# Interface changes in a nanobody designed against a response regulator receiver protein

The target was a response regulator receiver domain-containing protein from the Rhizobium/Agrobacterium group.

Target sequence: MKRPTILLLEDQPLVSWDVEEMLRDAGLGEAVMMASCRDAEAWLVDRSPDAAVLDIFLRDGECVEIAETLVRRNIPFVVHSAHSEPSDAHAVFLHGQWISKPADPTELLHAIRLCLLQAHCA

Starting nanobody, numbered sequentially along the chain: QVQLVESGGGLVQAGGSLRLSCAASGAKYPFLSMTWFRQAPGKEREFVAAVNLNFGITTYLPSVKGRFTISRDNAKNTVYLQMSSLKPEDTAVYYCGGLGFDEDDSGKLYTYWGQGTQVTVSS

Modelled complex:
Amino acid sequence: MKRPTILLLEDQPLVSWDVEEMLRDAGLGEAVMMASCRDAEAWLVDRSPDAAVLDIFLRDGECVEIAETLVRRNIPFVVHSAHSEPSDAHAVFLHGQWISKPADPTELLHAIRLCLLQAHCA
Amino acid sequence: QVQLVESGGGLVQAGGSLRLSCAASGAKYPFLSMTWFRQAPGKEREFVAAVNLNFGITTYLPSVKGRFTISRDNAKNTVYLQMSSLKPEDTAVYYCGGLGFDEDDSGKLYTYWGQGTQVTVSS
Repeated sequence: MKRPTILLLEDQPLVSWDVEEMLRDAGLGEAVMMASCRDAEAWLVDRSPDAAVLDIFLRDGECVEIAETLVRRNIPFVVHSAHSEPSDAHAVFLHGQWISKPADPTELLHAIRLCLLQAHCA
Repeated sequence: QVQLVESGGGLVQAGGSLRLSCAASGAKYPFLSMTWFRQAPGKEREFVAAVNLNFGITTYLPSVKGRFTISRDNAKNTVYLQMSSLKPEDTAVYYCGGLGFDEDDSGKLYTYWGQGTQVTVSS
């Protein structure tokens, strides 16, 4: 059976490692970790994850186009952001589930589980 | 031509309730998500609530969670914001937004905005 693939877009290494470890320990899927919008765009050219965890603000900019691609492909995602709310310029991210940093690990894990269930039932 | 029209605003006393509606018309494609923002005088526009129309996922501004409920009707062309336990700080113009495909078949996404409806909560 194919293990779910979870795109993890996060440029803070300790946060990225914590989320990856959480996913691995829960047996939820394989994290594909990206620290930049450019790397995620390249990966998405010929591949789709089953779910994603996104930070809005990375060092190379805001990943609006990544979120738009996920929405177009009907791929569920969690927004894991230090900002509690987006501006209207970030409306596409409102399509996902919002979890503020720092996240309760249980809350983040539940949000990711819900994404994976929604992708399966879609 | 896509239009979003908010309605249901008005004057209400603190502790009261209002139900806002956002009616969508003219869209070639179904919306993918719908949002509510608000803007109080002298303040920046503030996110209030959103619903993902594919999966029914809702997100709320923390200060309104438990007091406001975003929902939609069976037709999926109208979204509601049920507001209860209203406070004077909820006073604002409330705007509806809709995320959908661009009308010119480019496959690109666009966010459409309504003109807003005034909510005034008196103490």

All structures were modelled, and every outcome is a prediction from a computed interface score rather than a measurement.

## 1. N52Y/L99Y

N52Y/L99Y reduced predicted binding relative to the starting design, which remained the parent sequence. In the binder, CDR2 Asn52 had hydrogen-bonded to target His95, including its backbone, and CDR3 Leu99 had packed against target Val92. The variant could not be placed reliably, perhaps because two tyrosines crowded these sites.

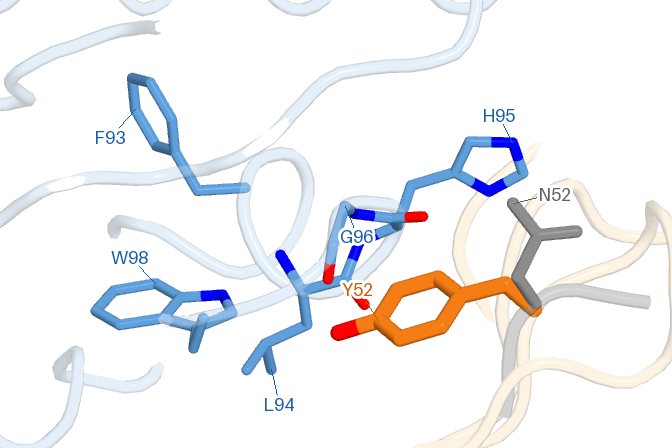
N52Y overlaid on the parent pose, with the old side chain gray, the new one orange and target residues, including Leu94, His95 and Gly96, blue. Here and below, any dashes link polar atoms that lie close in one sampled model; the text counts only contacts that most of the models share.

## 2. S33F/T59V/G107L

The predicted effect of S33F/T59V/G107L was negative. Binder Ser33 (CDR1) and Gly107 (CDR3) had only grazed target His95 and Arg72, respectively, while binder Thr59 (CDR2) rested on target Trp98. No dependable pose emerged, and the two small residues may have left little room for bulky replacements.

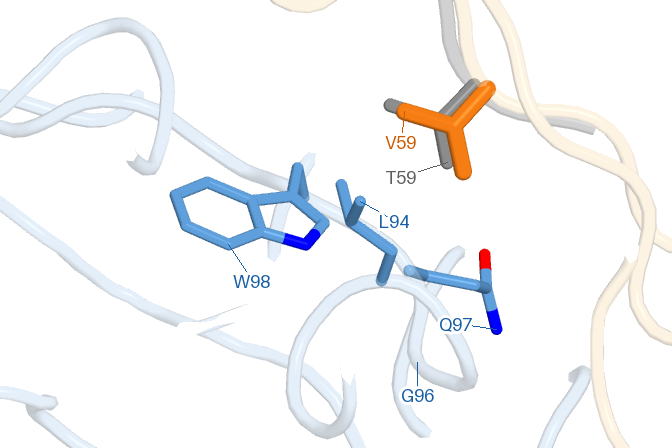
T59V overlaid on the parent pose near target Gln97 and Trp98.

## 3. N52S/I57L

N52S/I57L was inferior by the score. These CDR2 changes shortened the hydrogen-bonding partner of target His95 and reshaped the side chain lying against target Gln97. Serine may not reach as far as the asparagine amide, although the new contacts were uncertain.

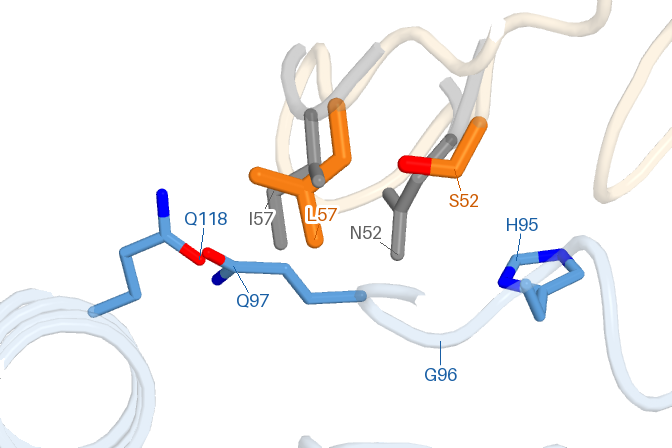
N52S/I57L beside target His95, Gln97 and Gln118.

## 4. S33F/F55S/G107W

S33F/F55S/G107W gave a predicted loss. It removed the binder's CDR2 Phe55 ring from target Asn74, Pro76 and Gln118, and added large rings near target His95 and Arg72. Without a credible model of the complex, lost packing could not be distinguished from crowding.

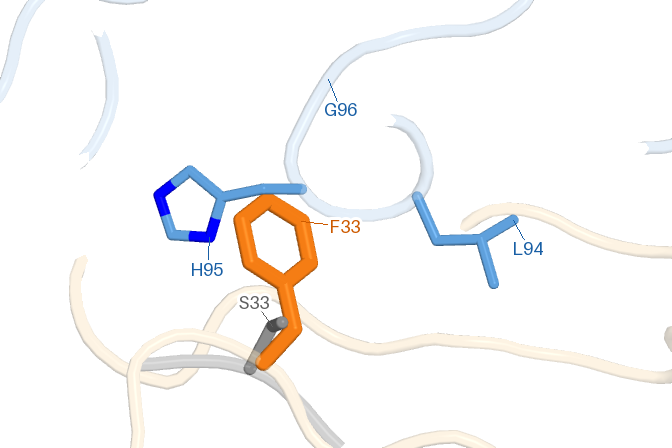
S33F overlaid on the parent pose near target Leu94, His95 and Gly96.

## 5. N52I/G107T/L109P

N52I/G107T/L109P was predicted to be damaging. Isoleucine cannot make the side-chain hydrogen bonds that binder Asn52 had formed with target His95. Proline replaced the CDR3 leucine that covered target Glu68, Val71 and Arg72 and, together with the loss of glycine, may have distorted the loop. The binding orientation was unresolved.

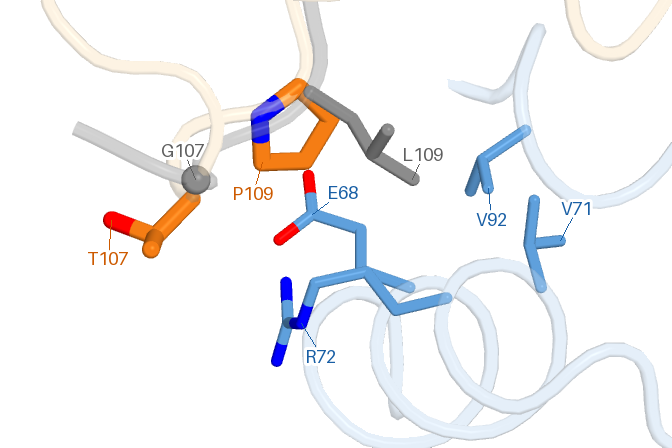
G107T/L109P overlaid on the parent pose near target Glu68, Val71 and Arg72.

## 6. S33A/L99I/L109I

Predicted binding was reduced by S33A/L99I/L109I. The binder lost a hydroxyl near target His95, and the isoleucines altered side-chain branching against target Val92 and the Glu68, Val71 and Arg72 patch. These conservative changes yielded no trustworthy pose, and none could be blamed individually.

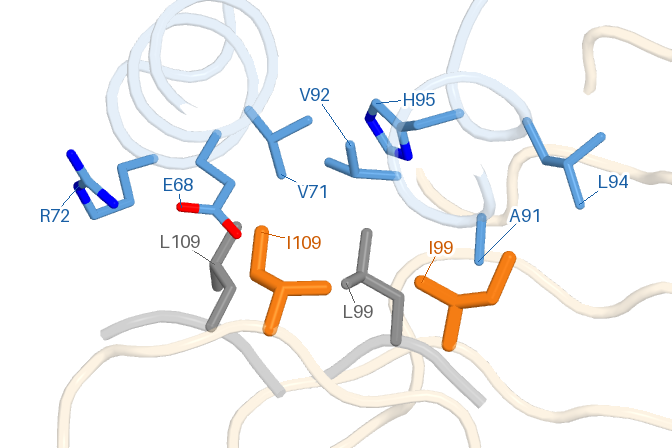
L99I/L109I beside target Val71, Arg72 and Val92.

## 7. N52Y/T59N

N52Y/T59N had a negative predicted effect. Tyrosine again replaced the amide bonded to target His95, while a new amide replaced the threonine against target Trp98. The variant's placement was uncertain, but the change shared with variant 1 cast suspicion on N52Y.

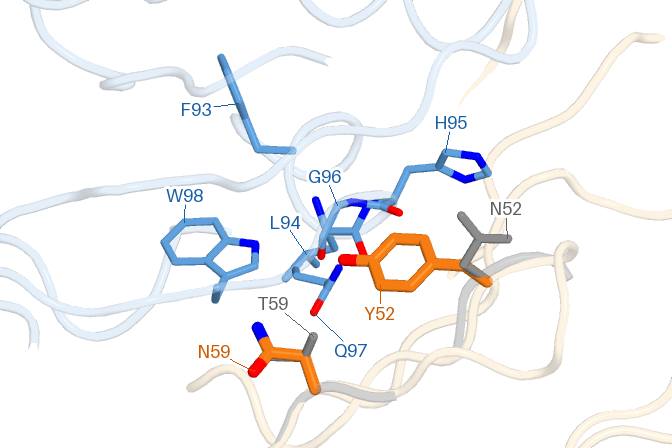
N52Y/T59N overlaid on the parent pose along target Phe93 to Trp98.

## 8. L32Y/I57S/T111F

A predicted loss followed L32Y/I57S/T111F. Binder Leu32 (CDR1) had contacted target Val71, binder Ile57 had contacted target Gln97, and binder Thr111 (CDR3) had brushed target Ala91. No firm pose showed whether the added rings or the smaller serine were responsible.

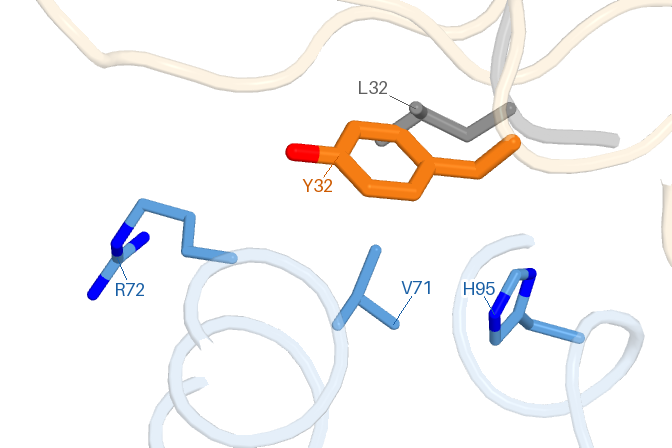
L32Y beside target Val71, Arg72 and His95.

## 9. I57T/T59N

I57T/T59N produced a large predicted gain and became the parent sequence. Where binder Thr59 had simply leaned on target Trp98, Asn59 hydrogen-bonded to the backbone of target Leu94, Gly96 and Trp98 and packed against Gln97 and Trp98. Binder position 57 exchanged its contact with target Gln97 for one with Leu114. Target His95 also gained a hydrogen bond from binder Ser33 and packing from binder Leu99.

An amide both donates and accepts hydrogen bonds, which plausibly suited this exposed backbone, although neither change was tested alone. In variant 7, any benefit of T59N may have been masked by N52Y or may have required I57T.

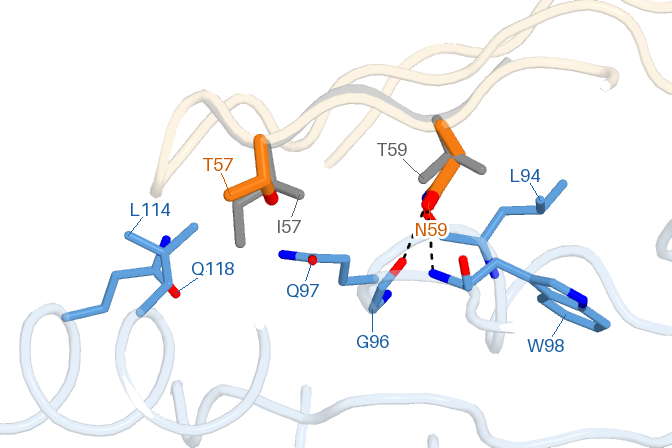
I57T/T59N beside target Leu94, Gly96, Trp98 and Leu114.

## 10. T35L/N54I/L99I

T35L/N54I/L99I was superior by the score and was carried forward. Binder Leu35 (CDR1) kept threonine's contact with target Leu94, presumably offering a better hydrophobic match. Binder Ile54 (CDR2) gave up a hydrogen bond to target Asn74, and binder Ile99 only skimmed target Ala91 and Val92, where leucine had packed against Val92 and His95. Binder Ser33, Thr57 and Asn59 also lost packing against target His95, Leu114 and Gln97, respectively, so the contacts did not readily explain the gain.

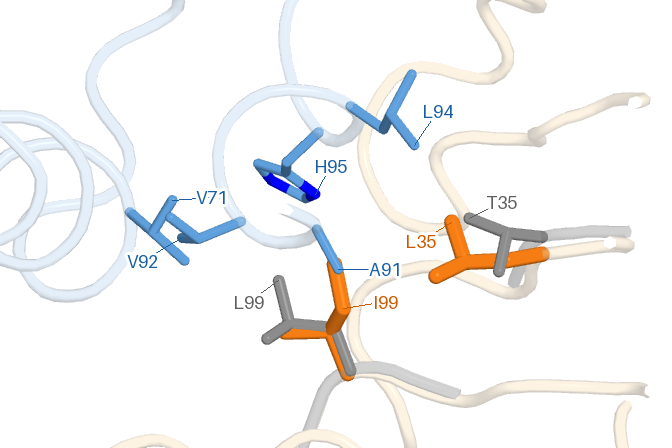
T35L/L99I beside target Ala91, Val92 and Leu94.

## 11. N52Q/L109F

N52Q/L109F sharply reduced predicted binding. Glutamine kept the amide facing target His95 but extended it by one carbon, and phenylalanine enlarged the side chain against target Glu68, Val71 and Arg72. No reliable complex was obtained, suggesting a tight geometric requirement at one or both sites.

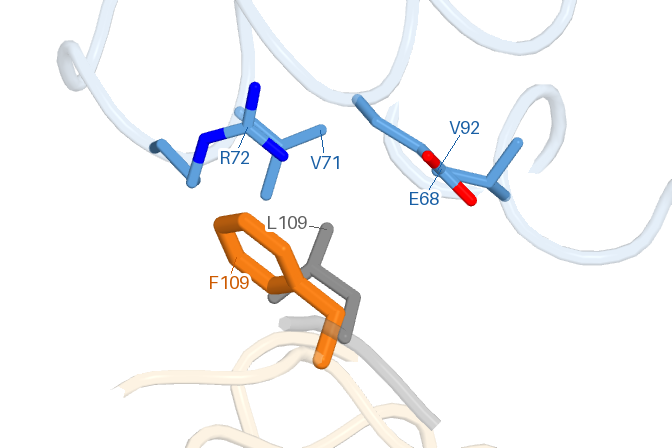
L109F overlaid on the parent pose near target Glu68, Val71 and Arg72.

## 12. F31I/L109I

Predicted binding was improved by F31I/L109I, which became the parent sequence. Binder position 31 (CDR1) had no consistent target contact before or after, and binder Ile109 retained leucine's contacts with target Glu68, Val71 and Arg72. The backbone of binder Gly107 gained a hydrogen bond to target Arg72, and binder Ile99 settled against target Val92. Binder Arg45 lost its salt bridge to target Asp88, and binder Asn52 its packing against target His95.

The β-branched isoleucine may have seated CDR3 better, though an indirect effect of F31I was possible. With L99I and L109I both now retained, the loss in variant 6 may have reflected S33A or the earlier background.

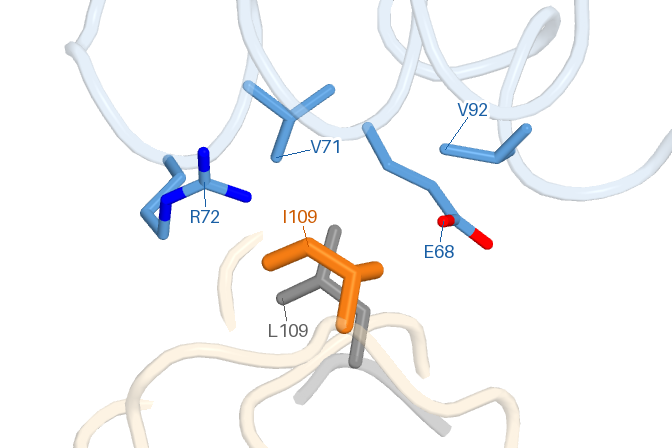
L109I beside target Glu68, Val71 and Arg72.

## 13. L32G/I109S

L32G/I109S was predicted to be severely damaging. Binder Leu32 had by now only marginal contact with target Val71 and His95, whereas binder Ile109 lay across target Glu68, Val71 and Arg72. The variant had no well-defined pose; removing both aliphatic side chains probably stripped away hydrophobic cover around target Val71.

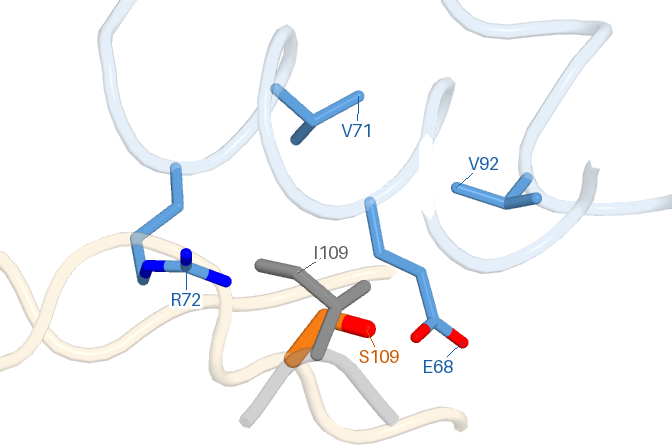
I109S overlaid on the parent pose near target Glu68, Val71 and Arg72.

## 14. L35F/I99Q

L35F/I99Q was far inferior by the score. Binder Phe35 reached target Ala91 as well as Leu94, and binder position 99 shifted from target Val92 and His95 to Ala91 and Val92. Binder Ala50 and Asn52 gained packing against target Leu94 and His95, respectively, and binder Thr57 hydrogen-bonded to target Gln118.

However, the hydrogen bonds from binder Ser33 to target His95 and from binder Asn59 to the target Leu94 backbone disappeared, as did packing of binder Thr111 against target Ala91. Extra bulk and a polar group on this hydrophobic patch may have displaced interactions worth more than those added.

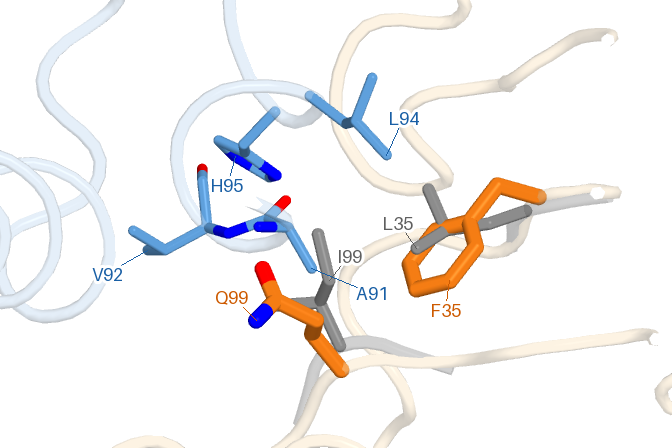
L35F/I99Q beside target Ala91, Val92, Leu94 and His95.

## 15. S33L/F55W

The predicted effect of S33L/F55W was strongly negative. Leucine removed the hydroxyl bonded to target His95, and tryptophan enlarged the ring resting on target Pro76 and Gln118. Either could have disrupted the fit, which could not be modelled with confidence.

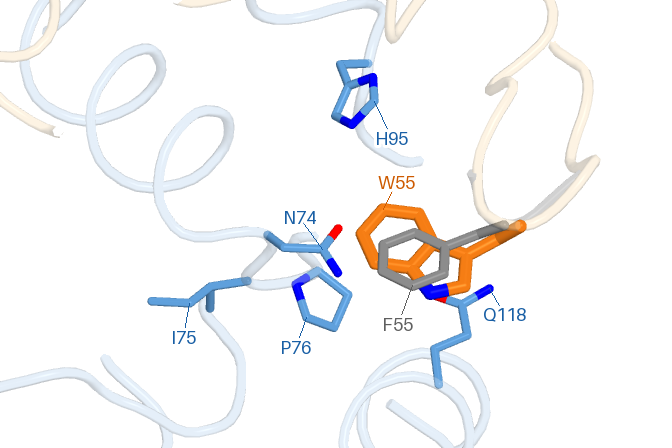
F55W overlaid on the parent pose near target Asn74, Pro76 and Gln118.

## 16. F55M/N59G

F55M/N59G caused a large predicted loss. Glycine eliminated the amide bonded to the backbone of target Leu94, Gly96 and Trp98, while flexible methionine replaced the ring against target Pro76 and Gln118. The missing hydrogen bonds were a likely cause, but no convincing pose was available to separate the changes.

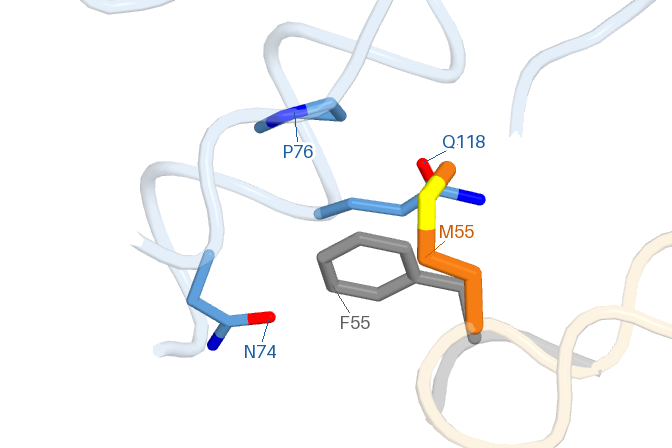
F55M overlaid on the parent pose near target Asn74, Pro76 and Gln118.

## 17. L32H/T111M

With L32H/T111M, predicted binding was greatly reduced. Binder His32 packed against target Val71 and His95, which leucine had scarcely reached, and binder Met111 kept threonine's contact with target Ala91. These contacts did not account for the loss.

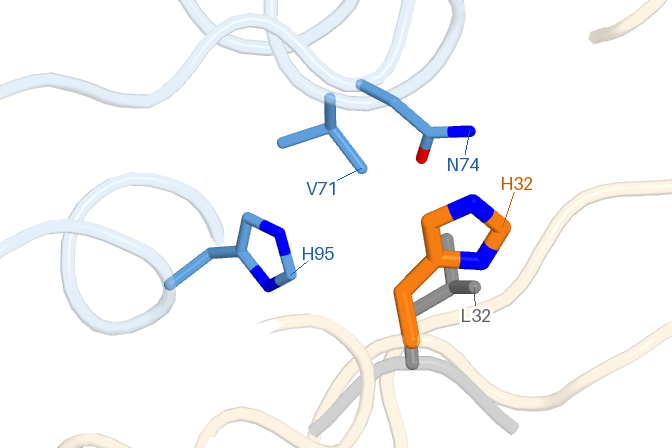
L32H beside target Val71, Asn74 and His95.

## Final design and predicted preferences

Variant 12 was the best design, carrying F31I/T35L/N54I/I57T/T59N/L99I/L109I. It was far superior to the starting design by the score, and its interface was modelled with confidence.

Final sequence: QVQLVESGGGLVQAGGSLRLSCAASGAKYPILSMLWFRQAPGKEREFVAAVNLIFGTTNYLPSVKGRFTISRDNAKNTVYLQMSSLKPEDTAVYYCGGIGFDEDDSGKIYTYWGQGTQVTVSS

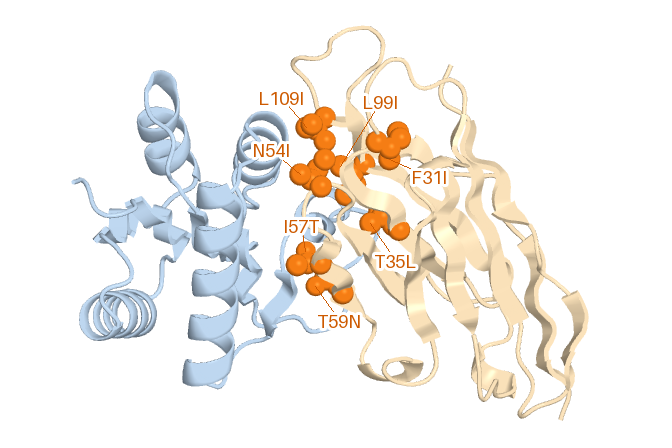
The final complex, with the target pale blue, the binder pale orange and side chains that differ from the start as orange spheres.

The predictions favored compact polar side chains facing target Leu94 to Trp98: binder Ser33 and Asn52 for target His95, and binder Asn59 for the neighboring backbone. Beside them, binder Thr57 met target Gln97 and Leu114.

Around this polar center, they favored medium-sized aliphatic residues, with binder Leu35 on target Leu94, binder Ile99 on target Val92 and His95, and binder Ile109 across target Glu68, Val71 and Arg72. Binder Phe55 covered target Pro76 and Gln118, and the binder's Gly107 backbone bonded to target Arg72. The binder's framework aromatics Phe37, Phe47 and Trp113 together contacted target Pro86 to Asp88 and Leu94, but were never varied.

The predictions disfavored variants that replaced binder Leu32, Ser33, Asn52, Phe55, Gly107 or Thr111, removed Asn59, or put an aromatic ring at binder position 35, 99 or 109. Because changes always came in combination, these preferences are inferences. Overall, preserving the hydrogen bonds around target His95 and matching side-chain size appeared to matter more than adding contacts.